A binder for this site has to satisfy two kinds of surface at once. The middle of the patch is greasy, built from phenylalanine, isoleucine, valine and leucine side chains, and it rewards nonpolar groups that shed water. Around it sit lysines, glutamates and an arginine, along with a threonine, a serine and a proline, where a nonpolar group leaves polar partners unanswered and a wrong charge is repelled. The question at each position is which kind of neighbor the side chain really meets.

The target is the DUF6382 domain-containing protein from Eubacteriales, and the binder is a 66-residue, three-helix minibinder. Every structure and every binding effect described here is a computed prediction, not a measurement, and whether any of these designs binds in reality is unknown.

Target sequence: MEILNNDFRLRLKEGSVKEFEKIVLSSGLCELFMPMGFVSCEDGELVSYNCSGYTPLRQCGLKDMRQALEILEKTFLLVSKAGEYLITPSRIMLTLDTIFYDRRTKRVRIAYVPMPQNRMNLQENMVTFIGEVGQQMSGKKREYLENVKKKIKENNYYINDIIHLIEELKRKIS
Starting binder sequence: SKVEELQKELDEKMKELKEENKKNGIFDKTFKKKFKVIKEDLKKPPPGTKYKDISDELAKLFRKLQ

Co-folded model of the target and the binder:
Amino acid sequence: MEILNNDFRLRLKEGSVKEFEKIVLSSGLCELFMPMGFVSCEDGELVSYNCSGYTPLRQCGLKDMRQALEILEKTFLLVSKAGEYLITPSRIMLTLDTIFYDRRTKRVRIAYVPMPQNRMNLQENMVTFIGEVGQQMSGKKREYLENVKKKIKENNYYINDIIHLIEELKRKIS
Amino acid sequence: SKVEELQKELDEKMKELKEENKKNGIFDKTFKKKFKVIKEDLKKPPPGTKYKDISDELAKLFRKLQ
Repeated sequence: MEILNNDFRLRLKEGSVKEFEKIVLSSGLCELFMPMGFVSCEDGELVSYNCSGYTPLRQCGLKDMRQALEILEKTFLLVSKAGEYLITPSRIMLTLDTIFYDRRTKRVRIAYVPMPQNRMNLQENMVTFIGEVGQQMSGKKREYLENVKKKIKENNYYINDIIHLIEELKRKIS
Repeated sequence: SKVEELQKELDEKMKELKEENKKNGIFDKTFKKKFKVIKEDLKKPPPGTKYKDISDELAKLFRKLQ
């Protein structure tokens, strides 16, 4: 039984999450992130996420392009606001396993998993995540998102430009 | 002290976010002002505040920035 998939736990090296970050991430002050619990272990910290009502994108079965664009838009909006809570946007891991969706409210939350500093810049993270969403889709929908990735790269869009592009594309599909 | 460690970590985070914003254009000028308020309030905890209570004070400051 895969109950642990809906109540994620990760083991992180000591110091991966700073003490002041834990305040934001464990307190419920920030609706952008899944509430986190931290427990010290022999070789680091055990991190647990409160997933009540939320499902990772990998398990959502994204087939509708409008829904996919809505989730991308909401995710990138959250990323753009993370700095207000002392979380560096480019350190946020963006994967089908760390982005959570509540189908009832259509809300997105991020399970904060810190990326190593300077591994990827923010645009690269966002483009890669668009590709992961596209891989859950088939045929022309996947190709559509690959073309969105290409446009972002060719024009060297920043996060606000990417959000604007996705918002426009979402409205065109309506 | 632990308060000094927290101040150092916040200073490092502030520098990191400034660089991030320059690269990506996502930080506005009010961000810098907000963090100055947090740092100054953290330097002067209420009298009798124990080290373990600093987390609660920081949470209160974050609520003010919402």

In the starting model, helix 1 of the binder does most of the work. Leu6, Glu9, Leu10 and Lys13 lie against target Phe20, while Glu16 pairs with target Arg91 and Glu20 hydrogen-bonds to target Ser90. Helix 2 brings Phe31 and Phe35 to target Gly83 and Leu86. Helix 3 places Ser55, Leu58 and Phe62 along target Ile23, Val24 and Leu86. This design is the first template.

The first candidate combines E9W, E20F, K23S and S55M. It would seem that this set leaves affinity for the target much lower, and the template stays. The model finds no placement it trusts, so there are no new contacts to read. In the template, Glu9 covers target Lys18 and Phe20, Glu20 hydrogen-bonds to Ser90, Lys23 only grazes Tyr158, and Ser55 touches Ile23. Phe20 cannot replace the side-chain hydrogen bonds of Glu20, which may be part of the problem, but the four replacements are not separated.

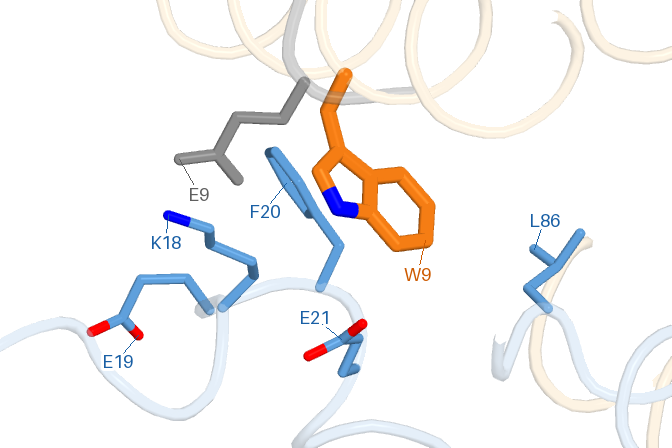
Close-up of E9W near target Lys18, Phe20 and Leu86, with the old side chain in gray, the new one in orange and target residues in blue. Dashes in these pictures mark polar contacts in a single prediction; the text counts only contacts that most of the models share.

Next come L6F, E20K, N24Y and I26M together. The variant's engagement with the target likely fades, and by a large margin, so the template is kept. Again no reliable placement emerges. The original residues span much of the site: Leu6 on target Phe20, Glu20 on Thr88, Pro89 and Ser90, Asn24 on Leu122, and Ile26 on Pro89 and Ile159. E20K reverses a charge at a hydrogen-bonding position and is a plausible culprit, though nothing here isolates it.

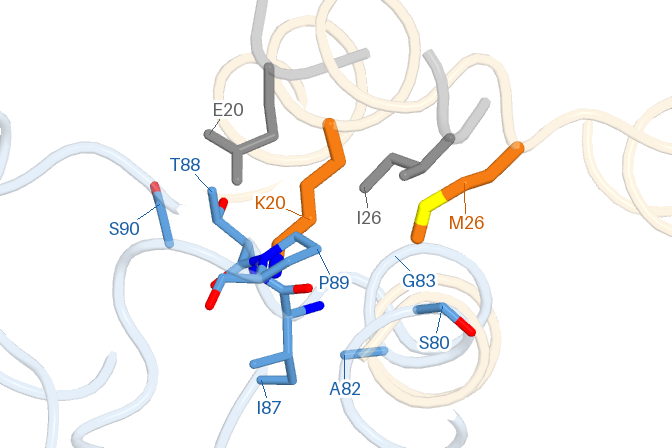
E20K and I26M, laid onto the earlier design's pose, near target Thr88, Pro89 and Ser90.

The next candidate has one replacement, K34F, in helix 2. Per the model, K34F probably leaves recognition of the target about as it was, and the template does not change. Lys34 has no steady partner on the target, and Phe34 only brushes Glu84. Meanwhile the neighboring Phe35 loses its contact with target Leu86. An aromatic ring has little to offer a charged glutamate, which may be why the new side chain brings no gain.

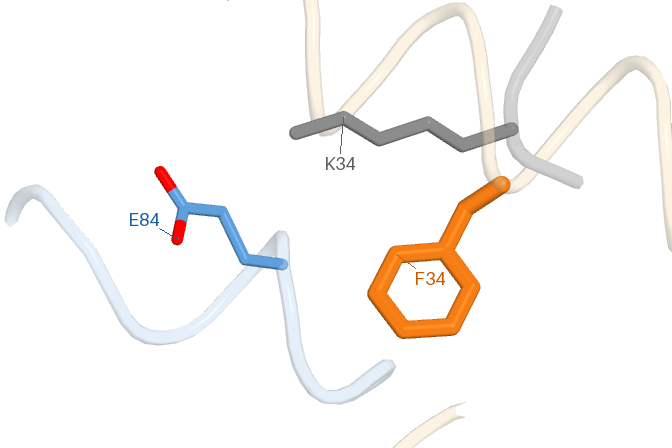
Close-up of K34F beside target Glu84.

E16Q, F31H, L58K and A59P are then tried as a set. Put simply, this set is predicted to make the binder stick to the target far less tightly, and the template stands. The model cannot settle on a pose. Before the change, Glu16 forms a salt bridge with target Arg91 and a hydrogen bond to Thr88, Phe31 lies on Gly83, Leu58 covers Ile23, and Ala59 sits close to Ile23 and Leu29. L58K would put a charge against a greasy isoleucine and A59P puts a proline within a helix; either could hurt, and the test cannot say which does.

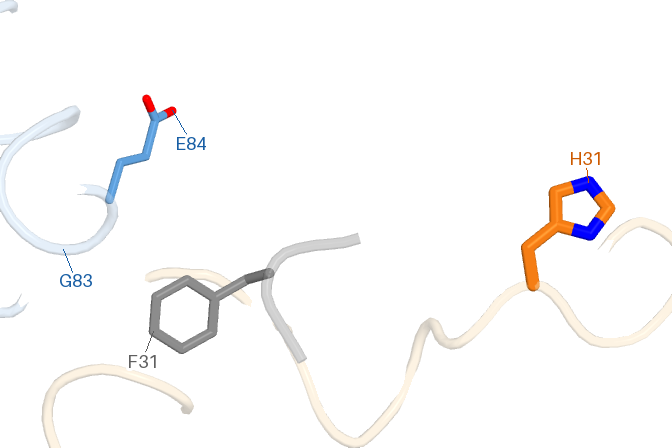
F31H, laid onto the earlier design's pose, near target Gly83 and Glu84.

The following candidate carries K23Q, F27Q, T30K and K34I. The set is predicted to be favorable for binding, a plain improvement, and it becomes the new template. Ile34 now rests on target Leu86, a contact Lys34 never makes, while Phe35 gives up its own hold on that leucine. Lys30 comes near target Glu84, its opposite in charge. Gln23 still only skims Tyr158, and residue 27 has no steady contact before or after. The likeliest inference is that a nonpolar side chain at 34 suits Leu86, but the gain belongs to the set.

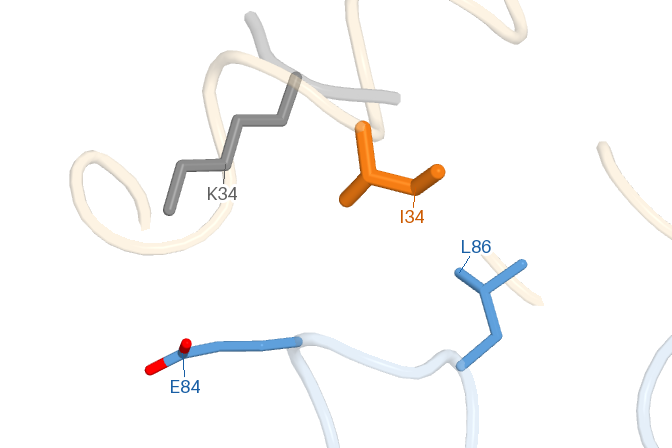
Close-up of K34I near target Glu84 and Leu86.

It is I34F that is evaluated next, alone, and the resulting binder is predicted to be a looser binder of the target than the template, so Ile34 is retained. Both side chains rest on target Leu86, so the listed contacts do not explain the drop. Phenylalanine is bulkier than isoleucine, and the space here may not suit the ring, but that is only a guess.

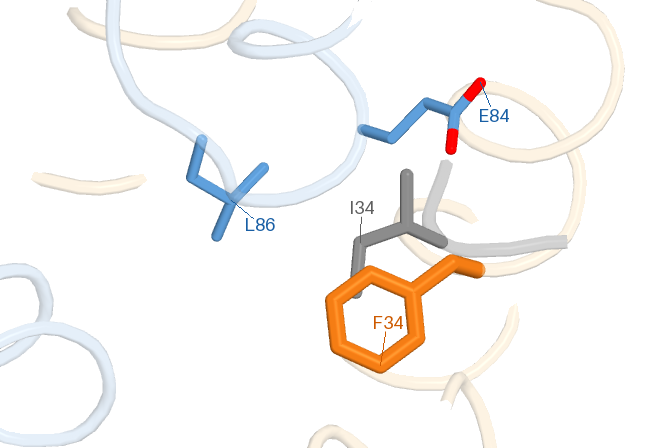
Close-up of I34F near target Glu84 and Leu86.

K13I, Q23N, L58I and F62I follow as a group. It would seem that they leave affinity for the target higher, a plain gain, and all four are carried forward. Lys13 had a salt bridge with target Glu21 and a hydrogen bond to Thr88, but it also sat close to Arg91, a like charge. Ile13 gives up those polar links and lies against Lys18, Phe20 and Leu86. Ile58 adds Phe20 to its contact with Ile23, whereas Ile62 touches its surroundings more lightly than Phe62 did. Glu9 gains contacts around Lys18 and Glu19, while Glu16 loses its salt bridge with Arg91. A nonpolar residue at 13 plausibly fits the greasy patch better, though its share of the gain is not isolated.

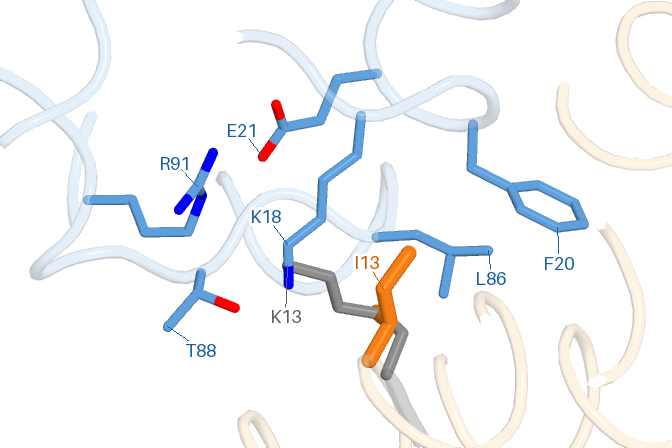
Close-up of K13I near target Phe20, Glu21, Leu86 and Arg91.

The next candidate is R63K, in helix 3. This variant's engagement with the target likely remains about the same, so the template is unchanged. Arg63 and Lys63 both lie along target Leu29, and both carry a positive charge, which probably accounts for the small effect. The salt bridge between Lys30 and target Glu84 disappears from the model, apparently at little cost.

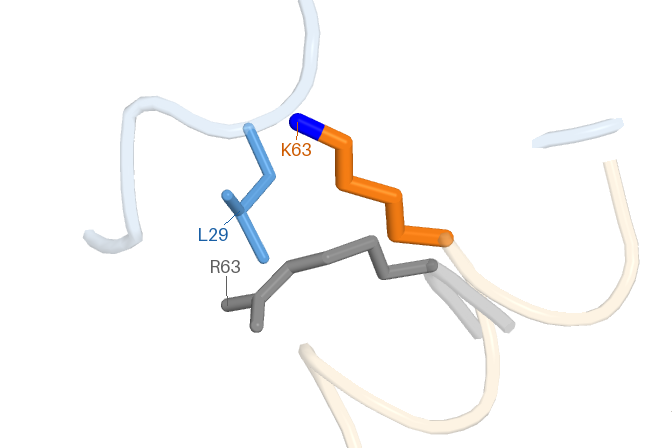
Close-up of R63K beside target Leu29.

G25L changes the loop after helix 1. Per the model, G25L probably impairs recognition of the target, and Gly25 stays in the template. Both residues merely skirt target Tyr158 and Asn160, so the leucine earns nothing directly. Around it, Glu20 loses contact with Thr88 and Pro89, and Ile26 lets go of Ile159. Glu16 gains a salt bridge with Arg119 and Asn23 reaches Tyr158, but these do not compensate. The added bulk may be disturbing its neighbors.

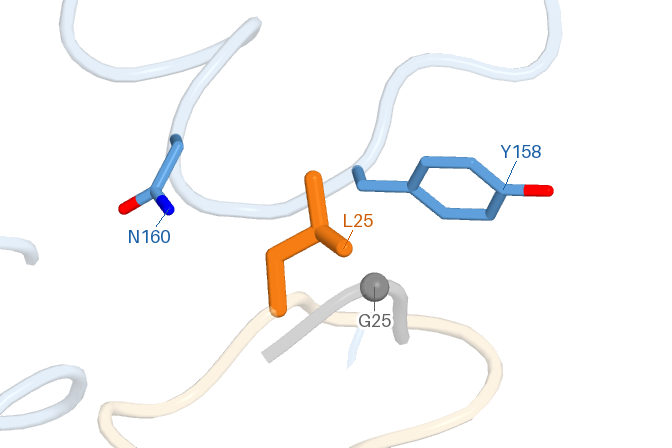
Close-up of G25L near target Tyr158 and Asn160.

L17M is tested alone in helix 1. Put simply, L17M is predicted to make this binder stick to the target more tightly, a plain gain, and the methionine enters the template. Leu17 touches target Gly83, Leu86 and Thr88; Met17 keeps Gly83 and Thr88 but exchanges Leu86 for Pro89. Nearby, Glu16 regains contact with Thr88, Ile26 meets Pro89, and a backbone-to-backbone hydrogen bond links Asn24 to Ile159. Ile13 loses Lys18 and Ile34 loses Leu86. Methionine's longer, more flexible side chain may suit this stretch better.

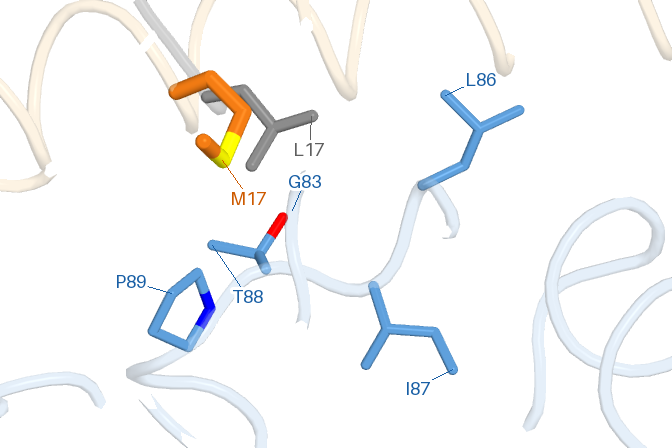
Close-up of L17M near target Gly83, Leu86, Thr88 and Pro89.

Now E9L, L10K, I13P and S55Q are made together. The set is predicted to be strongly unfavorable for binding, and the template holds. No dependable pose results. The template's Glu9 hydrogen-bonds to the backbone of target Glu19 and Phe20, Leu10 rests on Phe20, Ile13 covers Phe20 and Leu86, and Ser55 meets Ile23. A proline in the middle of helix 1 is a likely source of trouble because it interrupts helical hydrogen bonding, but L10K also sets a charge against Phe20, and the two are not separated.

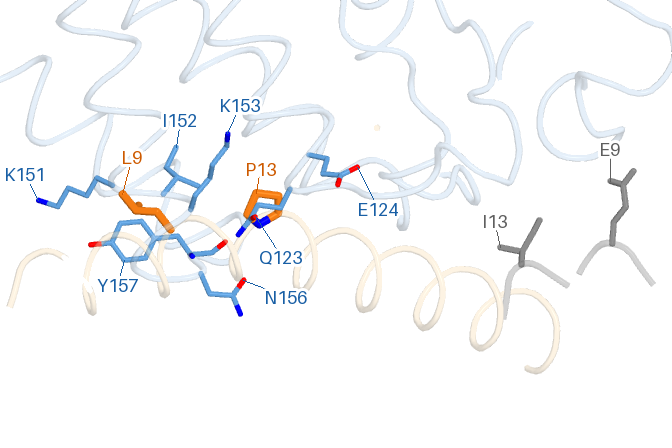
E9L and I13P, laid onto the earlier design's pose, with target Glu124, Lys151, Asn156 and Tyr157 among the residues drawn.

It is L6M, E16S, G25M and L42Y that are evaluated next, and the resulting binder is predicted to be a far looser binder of the target than the template, which remains in place. The pose is not trustworthy, so only the lost contacts can be discussed. Leu6 lies on target Phe20, with Leu42 at the edge of the same residue. Glu16 forms a salt bridge with Lys18 and a hydrogen bond to Thr88, and Gly25 skims Tyr158 and Asn160. Serine has no charge to offer Lys18, which may contribute, but the set cannot be divided.

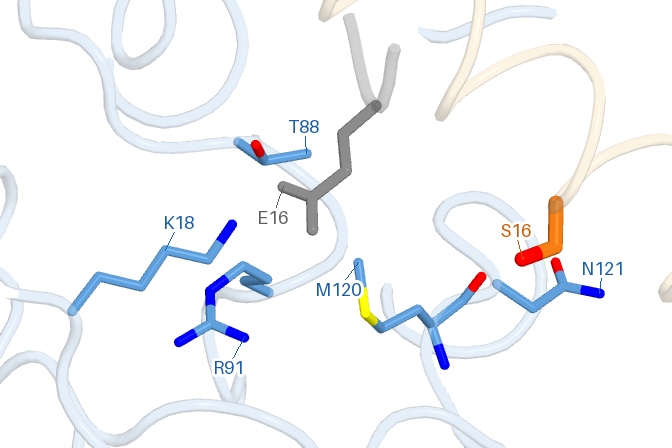
E16S, laid onto the earlier design's pose, near target Lys18, Thr88 and Arg91.

Q66H alters the binder's last residue. It would seem that Q66H leaves affinity for the target about where it was, so Gln66 stays. Gln66 hydrogen-bonds to the backbone of target Glu84 and to Tyr85. His66 keeps the first bond, loses the second, and lies against both residues. Since both side chains are polar and can hydrogen-bond, a near-even result is reasonable.

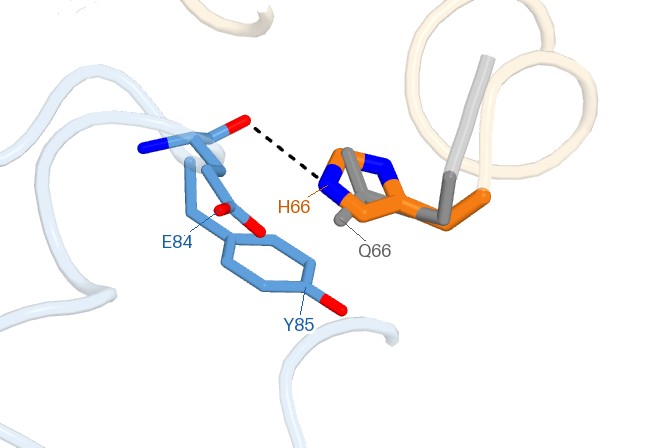
Close-up of Q66H near target Glu84 and Tyr85.

The next set is E9G, E16D, I34M and R63M. The variant's engagement with the target likely fades badly, and none of the four is kept. Here the contacts can be read. Gly9 has no side chain to hydrogen-bond to the backbone of Glu19 and Phe20, and only brushes Phe20. Asp16, one carbon shorter than glutamate, loses the salt bridge with Lys18 and just reaches Thr88. Met34 adds Leu86 to Glu84, and Met63 touches Leu29, Cys30 and Tyr85. These nonpolar gains do not offset the whole; the lost polar links of helix 1 are a plausible reason, unproven for either position.

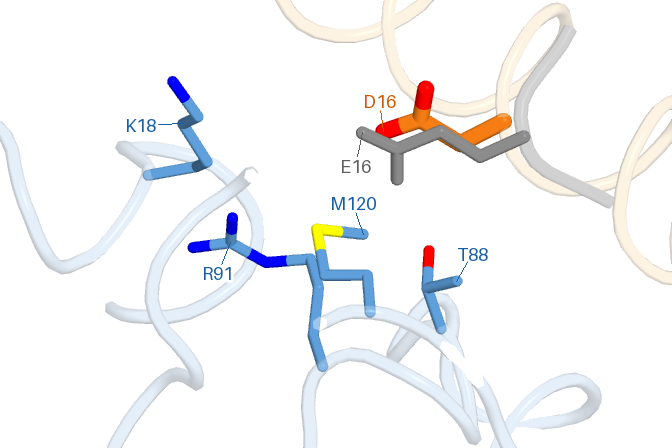
Close-up of E16D near target Lys18, Thr88 and Arg91.

E20L stands alone. Per the model, E20L probably impairs recognition of the target, and Glu20 remains in the template. Glu20 touches target Thr88, Pro89 and Ser90 and hydrogen-bonds to Ser90's side chain and backbone. Leu20 still covers Pro89 and Ser90 and adds Leu122, but its nonpolar side chain cannot form those hydrogen bonds. That loss likely matters more than the extra greasy contact. The backbone link between Asn24 and Ile159 also vanishes.

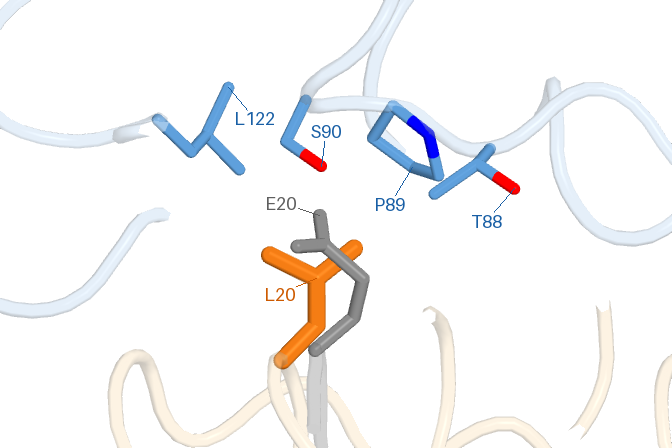
Close-up of E20L near target Thr88, Pro89, Ser90 and Leu122.

E9R, K22D, L42M and A59V come next. Put simply, this set is predicted to make the binder stick to the target much less tightly, and the template is untouched. The model offers no pose to rely on. Glu9 sits against target Lys18, Glu19 and Phe20, whereas Lys22, Leu42 and Ala59 have only marginal contacts. E9R would place a positive charge beside Lys18, a likely clash of like charges, though the other three replacements may share the blame.

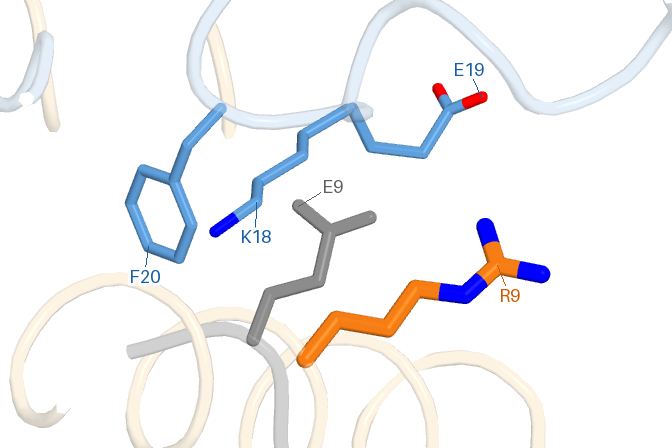
E9R, laid onto the earlier design's pose, near target Lys18, Glu19 and Phe20.

I34F is then tried on the current template, which now holds Ile13 and Met17. The replacement is predicted to be strongly unfavorable for binding, and Ile34 stays. Both side chains lie against target Glu84, so the direct contact does not explain the size of the drop. Elsewhere, Ile13 loses Leu86, Phe31 loses Gly83, and the Asn24 backbone link to Ile159 breaks, while Ile13 gains Lys18 and Ile62 gains Leu29. The larger ring may be upsetting the surrounding fit.

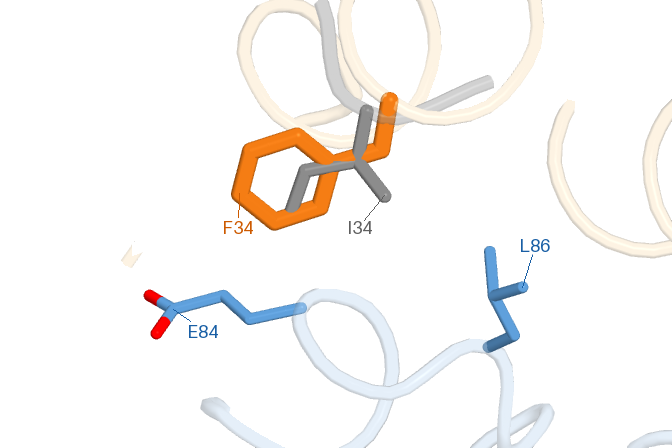
Close-up of I34F near target Glu84 and Leu86, made in the template containing Ile13 and Met17.

The best design overall is therefore the one that took up L17M, on top of K13I, K23N, F27Q, T30K, K34I, L58I and F62I. It is predicted to bind far better than the starting design.

Final binder sequence: SKVEELQKELDEIMKEMKEENKNNGIQDKKFKKIFKVIKEDLKKPPPGTKYKDISDEIAKLIRKLQ

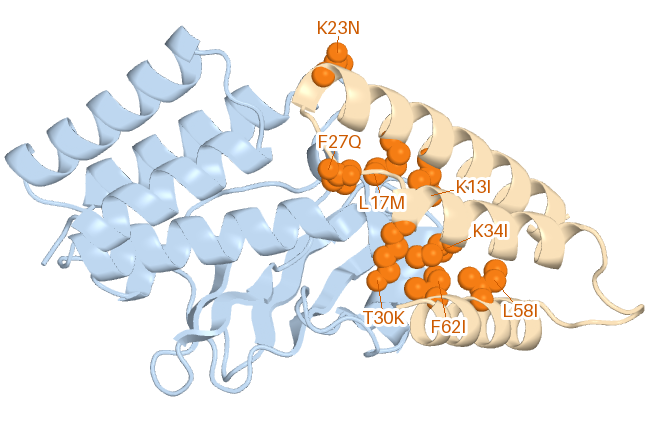
The whole final complex, with the target in pale blue, the binder in pale orange, and side chains that differ from the start as orange spheres.

What the predictions favor is a binder whose helix 1 alternates greasy and acidic contacts. Leu6, Leu10 and Ile13 cover target Phe20, with Ile58 from helix 3 joining them and also reaching Ile23. These positions call for nonpolar side chains, though Ile13 and Ile58 arrive in a group and their separate value is unknown. At 17, methionine is favored over leucine in a direct comparison.

The acidic positions are 9, 16 and 20. Glu20 has the clearest support: leucine alone is worse there, and the sets containing phenylalanine or lysine do far worse. Glu9 and Glu16 face Lys18 and nearby polar groups; every set that replaces either one fails badly, but always with other changes present, so their importance is likely rather than shown.

Position 34 favors isoleucine over phenylalanine in both direct comparisons, even though the contacts do not say why. Gly25 is best left small, since leucine alone costs affinity in the model. Positions 63 and 66 are more forgiving: lysine does about as well as arginine at 63, and histidine about as well as glutamine at 66. The things to avoid are a positive charge facing Lys18, loss of the hydrogen bonds to Ser90, and added bulk at 25 or an aromatic ring at 34. Proline within a helix is also best avoided, on general grounds and with only the support of two mixed sets that fare badly.